# Shaping a nanobody against a SigE family sigma factor

The target is a SigE family RNA polymerase sigma factor from Propionibacteriales.

Target sequence: MTVFPVLPDTRPSFDDWLALRGSSLLSFAWMVTRHQEDAKDALQDALAGLYPRWHRFEDVDAAEAYLKRSIVNASVSNWRKTGKRLVPVADPGLLQPSVPDFADAVDEADLAWQLCEHLPVQQRAAVVLRFREDYSFADIARTLEIPEATARSHVHRALARLRTLLKAQEGGDER

Starting nanobody: EVQLVESGGGLVQAGGSLRLSCVASGISLRYSFLAWYRQPPGNERDWVATIILGSTNYADSVKGRFTVSRDNAKNTLYLQMNSLEPEDTATYYCWDELDEIWGQGTLVTVSS

Computed backbone of the complex, before any changes:
Amino acid sequence: MTVFPVLPDTRPSFDDWLALRGSSLLSFAWMVTRHQEDAKDALQDALAGLYPRWHRFEDVDAAEAYLKRSIVNASVSNWRKTGKRLVPVADPGLLQPSVPDFADAVDEADLAWQLCEHLPVQQRAAVVLRFREDYSFADIARTLEIPEATARSHVHRALARLRTLLKAQEGGDER
Amino acid sequence: EVQLVESGGGLVQAGGSLRLSCVASGISLRYSFLAWYRQPPGNERDWVATIILGSTNYADSVKGRFTVSRDNAKNTLYLQMNSLEPEDTATYYCWDELDEIWGQGTLVTVSS
Repeated sequence: MTVFPVLPDTRPSFDDWLALRGSSLLSFAWMVTRHQEDAKDALQDALAGLYPRWHRFEDVDAAEAYLKRSIVNASVSNWRKTGKRLVPVADPGLLQPSVPDFADAVDEADLAWQLCEHLPVQQRAAVVLRFREDYSFADIARTLEIPEATARSHVHRALARLRTLLKAQEGGDER
Repeated sequence: EVQLVESGGGLVQAGGSLRLSCVASGISLRYSFLAWYRQPPGNERDWVATIILGSTNYADSVKGRFTVSRDNAKNTLYLQMNSLEPEDTATYYCWDELDEIWGQGTLVTVSS
């Protein structure tokens, strides 16, 4: 066969890939850390680890799994050491328009995802991977380096907690 | 008591479309974490799609062809299935992830 599935390299360069995926990866980091500066730091640290290894992964999906695992591990490490770094005060002149202008998104979805801040970080990561990133439990398990049964348990416990929190938030207008 | 009742299954030609419904009672969809699963003949149940916290997620095999939605006023979860293929033949189930309740299922048969 004259066709080489891995040649020509269909993988974009690191810079081209980052240009395409960076916003989504920052969103993932934010959803896991629930803290804007921690998200930026976790992503930067993960990218620094990924860059020298970019071409050693089998494909882009493997590289992204490595990156997402690195983000989660960085988030766990920061949480255990001293909790969160102080969030810098947002300068209105520095605000990017994208995040504040998402008020037109599904408000109930935003509330429910905001409640994810009350989850332990491993459970939050599992829920984000499962329901925002379309990961199977096997892929979650591989990414977080946990047994598949543990990945399922994390999601189940997270959903139970989210239901409780969601009902409590709406208890004032309990129907 | 929580109940999930699926409907809308039937026989359809390859390339066709169907919309399945899952009507919930005993719970509010606002506080529910529901999913669609399917069981092909002689096989295990496979996850198809989820709508949770306003996010929709799909198995790779159905992305771009299937759409999940809900109508909170009717307490109903929907699965819109387009571009159906014979491998989509299965009994489709609505699943409440947290309460661990299955519906009775609705059979979809896709003929070639």

Every structure and outcome here is a computed prediction, with no laboratory measurement behind it.

## CDR2 and its neighboring loops

The first mutant carries N57R in CDR2 (numbering runs sequentially along each chain). The binder's Asn57 only grazes the target's Arg130, Phe131, Arg132 and Asp134. Predicted binding is about the same, so the starting design remains the baseline. Arg57 lies against target Arg132 and hydrogen-bonds to its backbone, but bringing two positive charges together may cancel that gain.

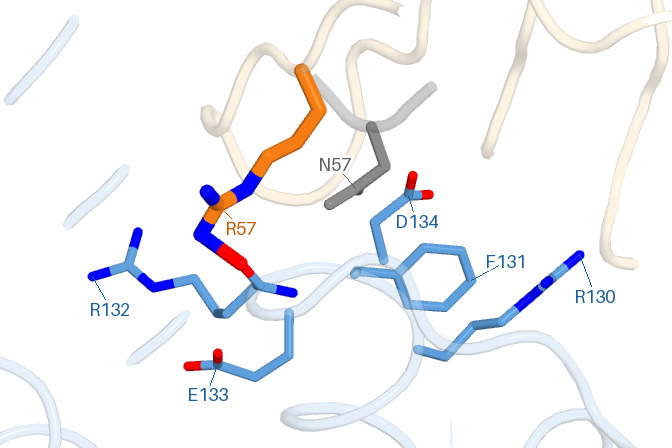
N57R beside target Arg130, Phe131, Arg132 and Asp134, with the old side chain in gray, the new one in orange and the target's residues in blue. Throughout, dashed lines are the polar contacts of just the one model drawn; the text follows the consensus of the predictions, so the two can differ.

L53M changes a CDR2 leucine that rests against the target's Ala112, Trp113 and Leu162. This mutant is predicted to bind about as well as the baseline and is set aside. Methionine keeps those partners and also reaches target Val127, suggesting that one flexible hydrophobic chain serves much like another here.

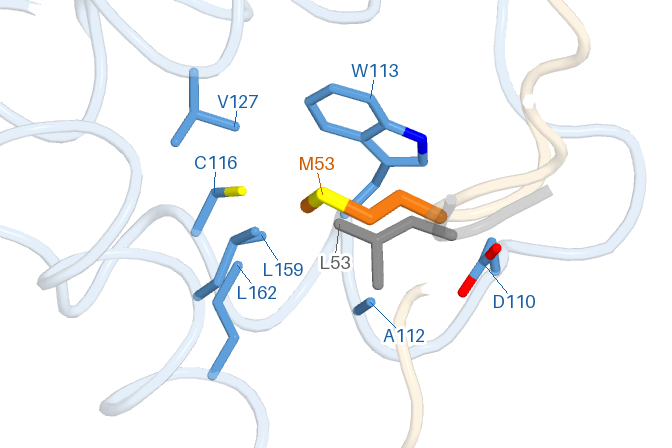
L53M among target Ala112, Trp113, Val127 and Leu162.

T56Y/E97R pairs edits in two loops. The binder's Thr56, in CDR2, has no steady partner, while Glu97, in CDR3, touches target Leu159. The pair is predicted to bind far worse and is dropped. The mutant cannot be placed reliably on the target, so its contacts are unknown. Reversing a negative charge near an arginine-rich surface is a plausible cause, but neither edit is tested alone.

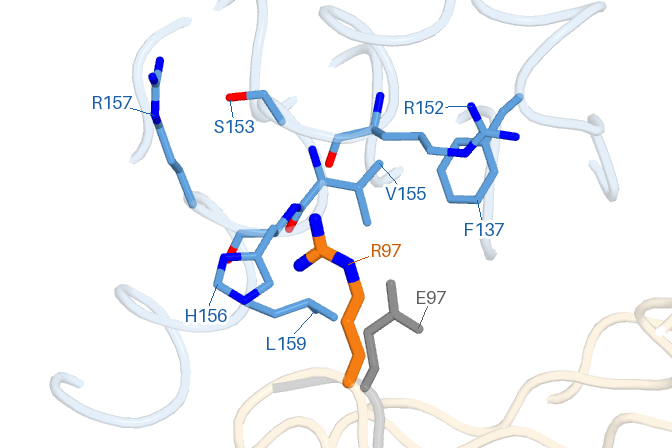
E97R laid onto the baseline's pose, near target Arg152, His156, Arg157 and Leu159.

S28N/N57R combines the earlier arginine with a CDR1 edit. The binder's Ser28 makes no lasting contact, and Asn57 skims the target around Arg132. This mutant is predicted to bind better and becomes the baseline. Arg57 again meets target Arg132 and its backbone, and now forms a salt bridge with target Asp134. Since N57R alone changes little, Asn28 appears to matter, although it finds no steady partner and the contacts do not explain its role.

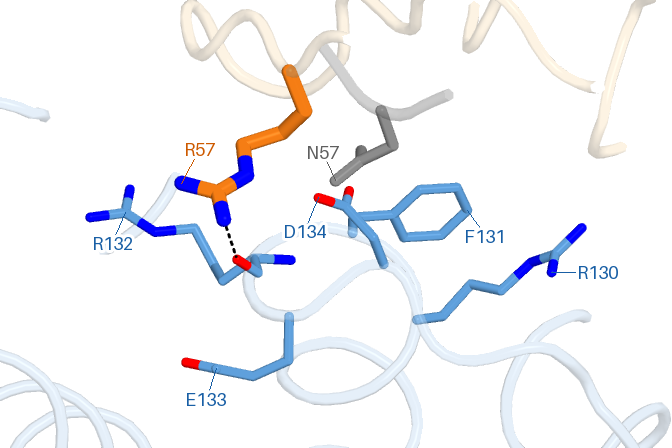
N57R with target Arg132, Glu133 and Asp134.

## The surface around target Leu159 and Phe131

F33Y adds a hydroxyl to a CDR1 ring that lies against Leu159, Arg163 and Leu166 on a target helix. Binding is predicted to be far worse, and Phe33 stays. No dependable arrangement of the complex emerges. A likely reason is that this largely nonpolar patch takes water away from the hydroxyl without offering a hydrogen bond in return.

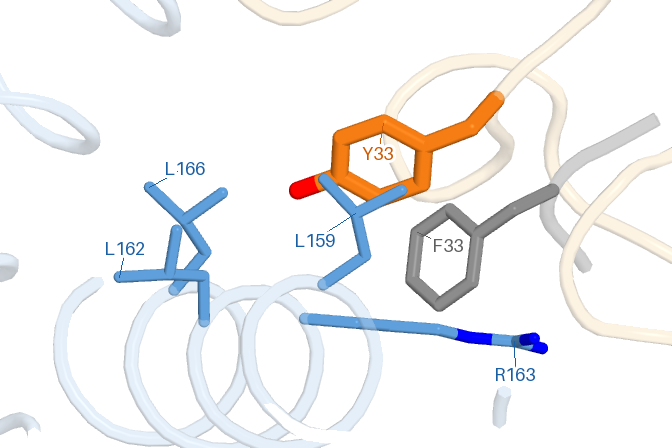
F33Y beside target Leu159, Leu162, Arg163 and Leu166.

F33Y/I52V makes the same ring edit and shortens CDR2's Ile52, which touches target Phe131 and Leu159. The mutant is predicted to bind worse than the baseline and is not kept. The nanobody shifts, with Tyr33 and Val52 both meeting target Phe131 and Leu159. Binder Ser55 trades its hydrogen bond to target Trp113 for one to the backbone of Phe131, and binder Glu97 loses a salt bridge with target Arg130. The penalty is smaller than for F33Y alone, perhaps because valine leaves the tyrosine room to settle elsewhere.

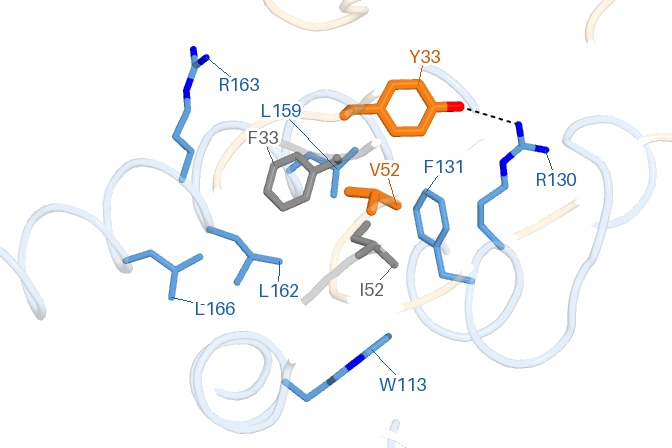
F33Y/I52V with target Trp113, Arg130, Phe131 and Leu159.

F33Y/R57P again alters the ring facing target Leu159, and also replaces the arginine that holds target Arg132 and Asp134. The prediction is for far worse binding, so the baseline stands. There is no trustworthy pose to inspect. Proline cannot make the arginine's bonds, but F33Y alone causes a large loss, so the proline's share is unknown.

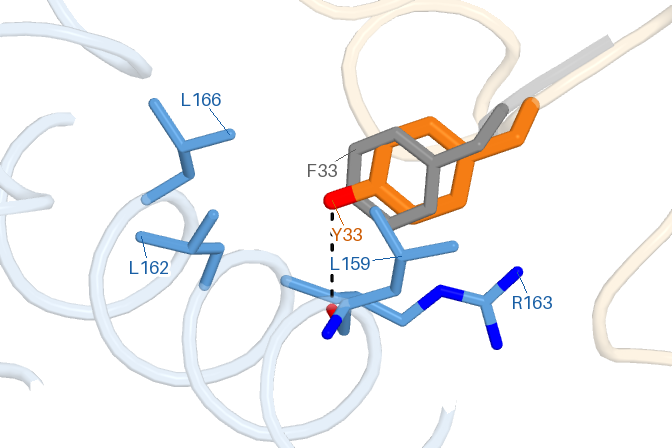
The F33Y edit of this pair, near target Leu159, Leu162, Arg163 and Leu166.

## Between target Asp110 and the Glu170 helix

L53H puts a polar ring in place of the CDR2 leucine, which contacts target Ala112, Trp113 and Leu162 and hydrogen-bonds through its backbone to Trp113. This mutant is predicted to bind better and is the new baseline. The pose shifts, and His53 hydrogen-bonds to both Asp110 and Glu170 of the target while touching Ala112 and Leu166. The binder's Gly54 and Ser55 also engage Asp110. With two ring nitrogens, histidine can link acidic groups as leucine and methionine cannot, which probably explains the gain.

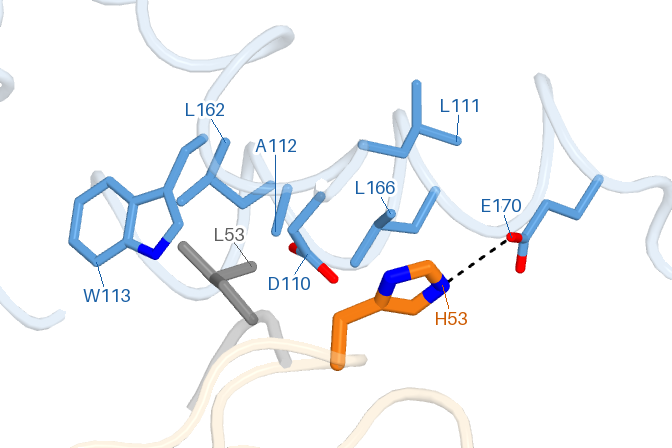
L53H among target Asp110, Ala112, Leu166 and Glu170.

Y31S removes a CDR1 ring that lies along the target's Arg163, Leu166 and Lys167. Predicted binding is worse, so Tyr31 is retained. Ser31 reaches only Lys167, and binder Leu98 loses a backbone hydrogen bond to target His156. Arginine and lysine have long hydrocarbon stems, and serine is probably too small to cover them.

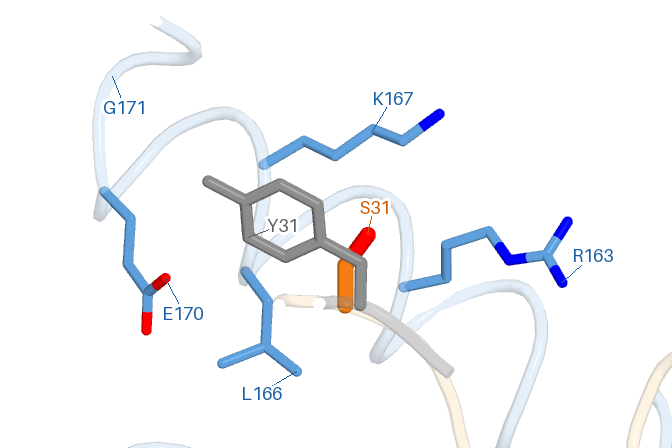
Y31S beside target Arg163, Leu166 and Lys167.

S55W enlarges a CDR2 residue that touches target Asp110, bonds to it through the backbone, and also hydrogen-bonds to target Trp113. The mutant is predicted to bind better, and Trp55 joins the baseline. It keeps the Asp110 contacts and spreads over target Trp113, Phe131 and Arg132. The broad indole seems to bury enough surface to outweigh losing both the serine's bond to Trp113 and binder Arg57's bond to the Arg132 backbone.

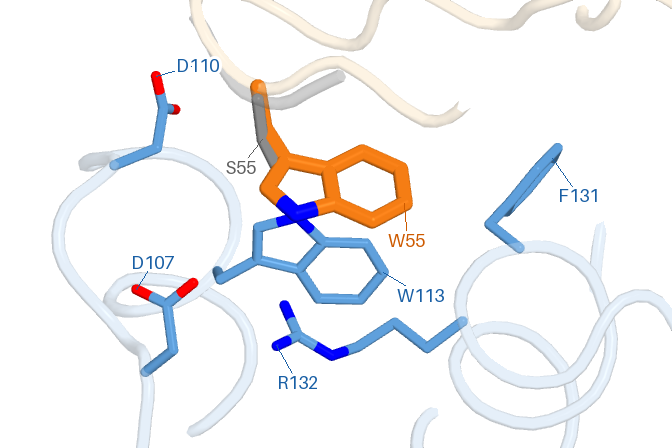
S55W with target Asp110, Trp113, Phe131 and Arg132.

Y31K/H53S replaces two binder rings. Tyr31 covers target Arg163, Leu166, Lys167 and Glu170, while His53 links target Asp110 and Glu170. Together the edits are predicted to bind far worse, and both are discarded. The complex has no reliable pose. Lost helix coverage, a lysine near positive charges and a broken link between the acids could each contribute.

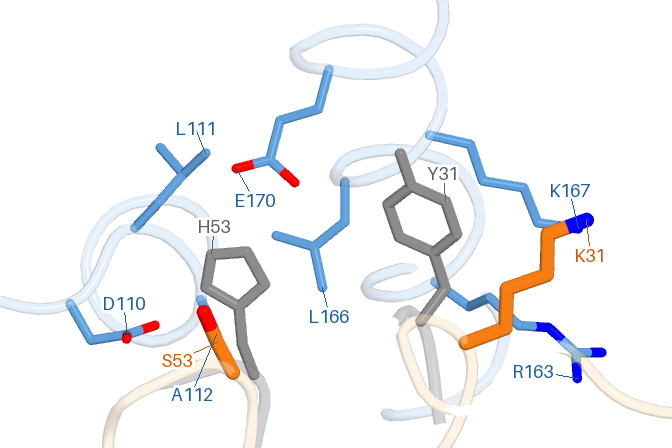
Y31K/H53S laid onto the baseline's pose, near target Asp110, Arg163, Lys167 and Glu170.

## The contact residues across the three CDRs

N28L/R30Q changes two CDR1 residues: Asn28 brushes target Glu174, and Arg30 forms a salt bridge with target Glu170. Predicted binding is essentially unchanged, as is the baseline. Neither new side chain holds a steady contact, while binder Asp99 gains a salt bridge with target Arg163. The Arg30 bridge may be dispensable, or the new one may offset its loss.

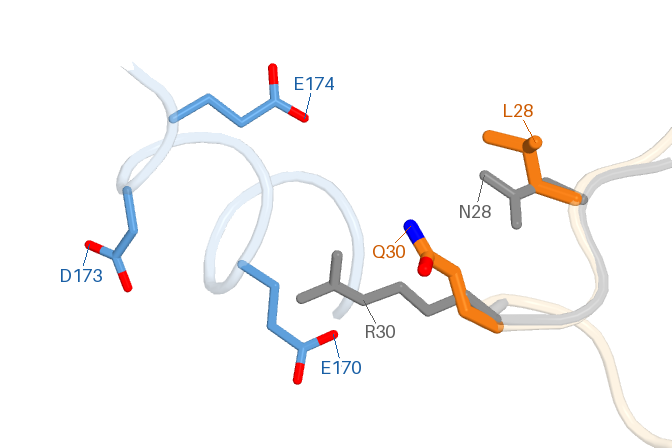
N28L/R30Q near target Glu170, Asp173 and Glu174.

I52K introduces a charge where the CDR2 isoleucine leans on target Phe131. The mutant is predicted to bind far worse, and Ile52 remains. No credible placement is found. Lysine would presumably be costly to bury against an aromatic ring, especially one flanked by the target's Arg130 and Arg132.

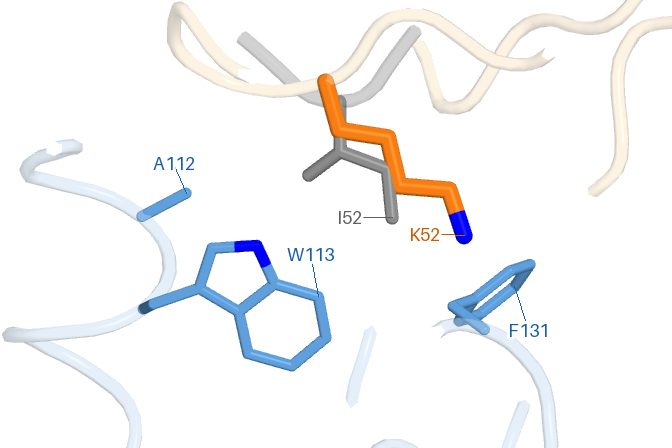
I52K laid onto the baseline's pose, beside target Ala112, Trp113 and Phe131.

Y31F takes the hydroxyl off the CDR1 tyrosine that covers target Arg163, Leu166, Lys167 and Glu170. It is predicted to bind much like the baseline and is not adopted. Phe31 keeps the same partners, and binder Asp99 pairs with target Arg163. Set beside Y31S, this suggests that the ring does the work and the hydroxyl is optional.

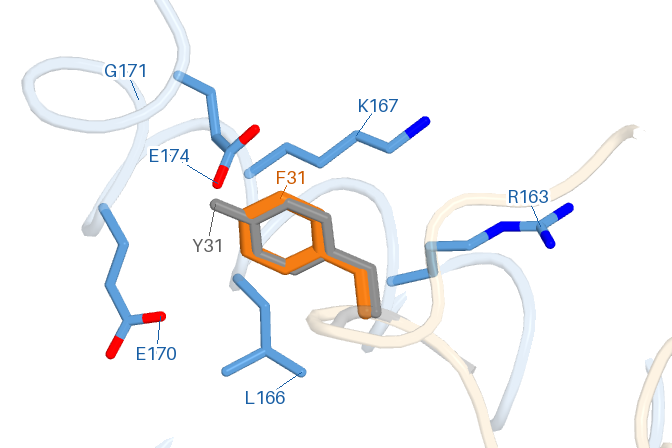
Y31F along target Arg163, Leu166, Lys167 and Glu170.

R30Y swaps out the CDR1 arginine that pairs with target Glu170. The prediction again shows little change in binding, so Arg30 stays. Tyr30 rests against Glu170 and hydrogen-bonds to it, and the bridge from binder Asp99 to target Arg163 appears once more. A positive charge therefore seems unnecessary at this position.

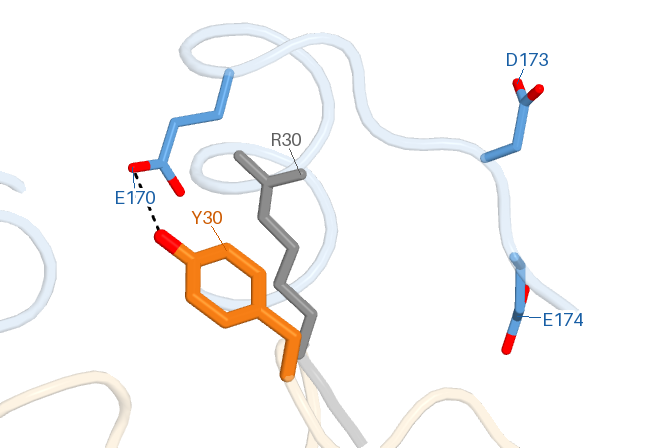
R30Y near target Glu170, Asp173 and Glu174.

G54I/L98Y enlarges residues in CDR2 and CDR3. Gly54 makes a backbone hydrogen bond to target Asp110, while Leu98 makes one to target His156 and nestles among His156, Leu159, Ala160 and Arg163. Predicted binding is level with the baseline, and neither edit is carried forward. Ile54 keeps its backbone bond. Tyr98 keeps its neighbors but loses its bond, and binder Arg57 regains its bond to the target's Arg132 backbone. Both sites appear to have room for larger groups, though opposing effects could be canceling.

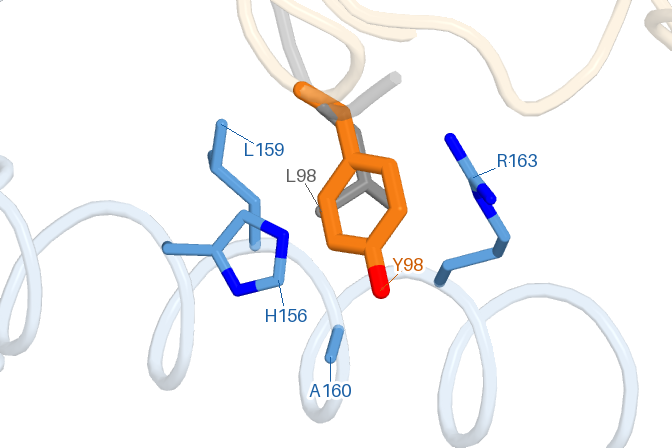
L98Y among target His156, Leu159, Ala160 and Arg163.

## The interface as a whole

The best design carries S28N/L53H/S55W/N57R. It is predicted to bind far better than the starting nanobody, with moderate confidence in the modelled interface.

Final sequence: EVQLVESGGGLVQAGGSLRLSCVASGINLRYSFLAWYRQPPGNERDWVATIIHGWTRYADSVKGRFTVSRDNAKNTLYLQMNSLEPEDTATYYCWDELDEIWGQGTLVTVSS

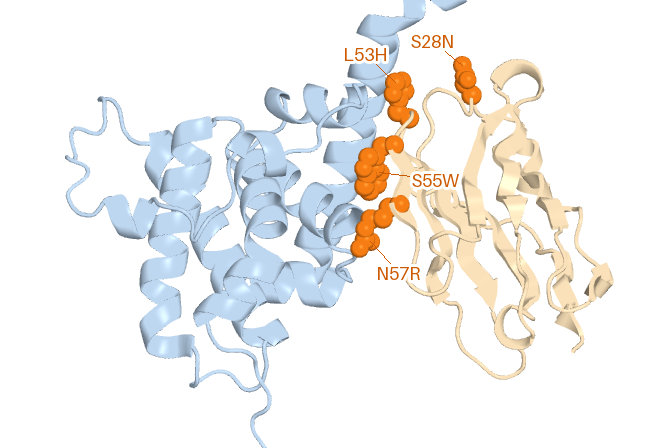
The whole final complex, with the target in pale blue, the binder in pale orange and the side chains that differ from the start as orange spheres.

The predictions favor a binder that covers the target helix from His156 to Glu170 with broad, mostly nonpolar side chains: an aromatic ring at position 31, phenylalanine at 33 and a bulky residue such as leucine at 98. In CDR2, they favor hydrophobic Ile52 against target Phe131, His53 linking target Asp110 and Glu170, and Trp55 spread over target Trp113, Phe131 and Arg132. Binder Glu97, paired with target Arg130, looks worth keeping, although it is only changed alongside another edit.

Binder positions 30 and 54 appear more tolerant. Asn28 and Arg57 help as a pair when introduced, but neither is a main contact in the final complex. The predictions argue against a tyrosine at 33, a lysine at 52, a very small residue at 31 and, less certainly, a positive charge at 97.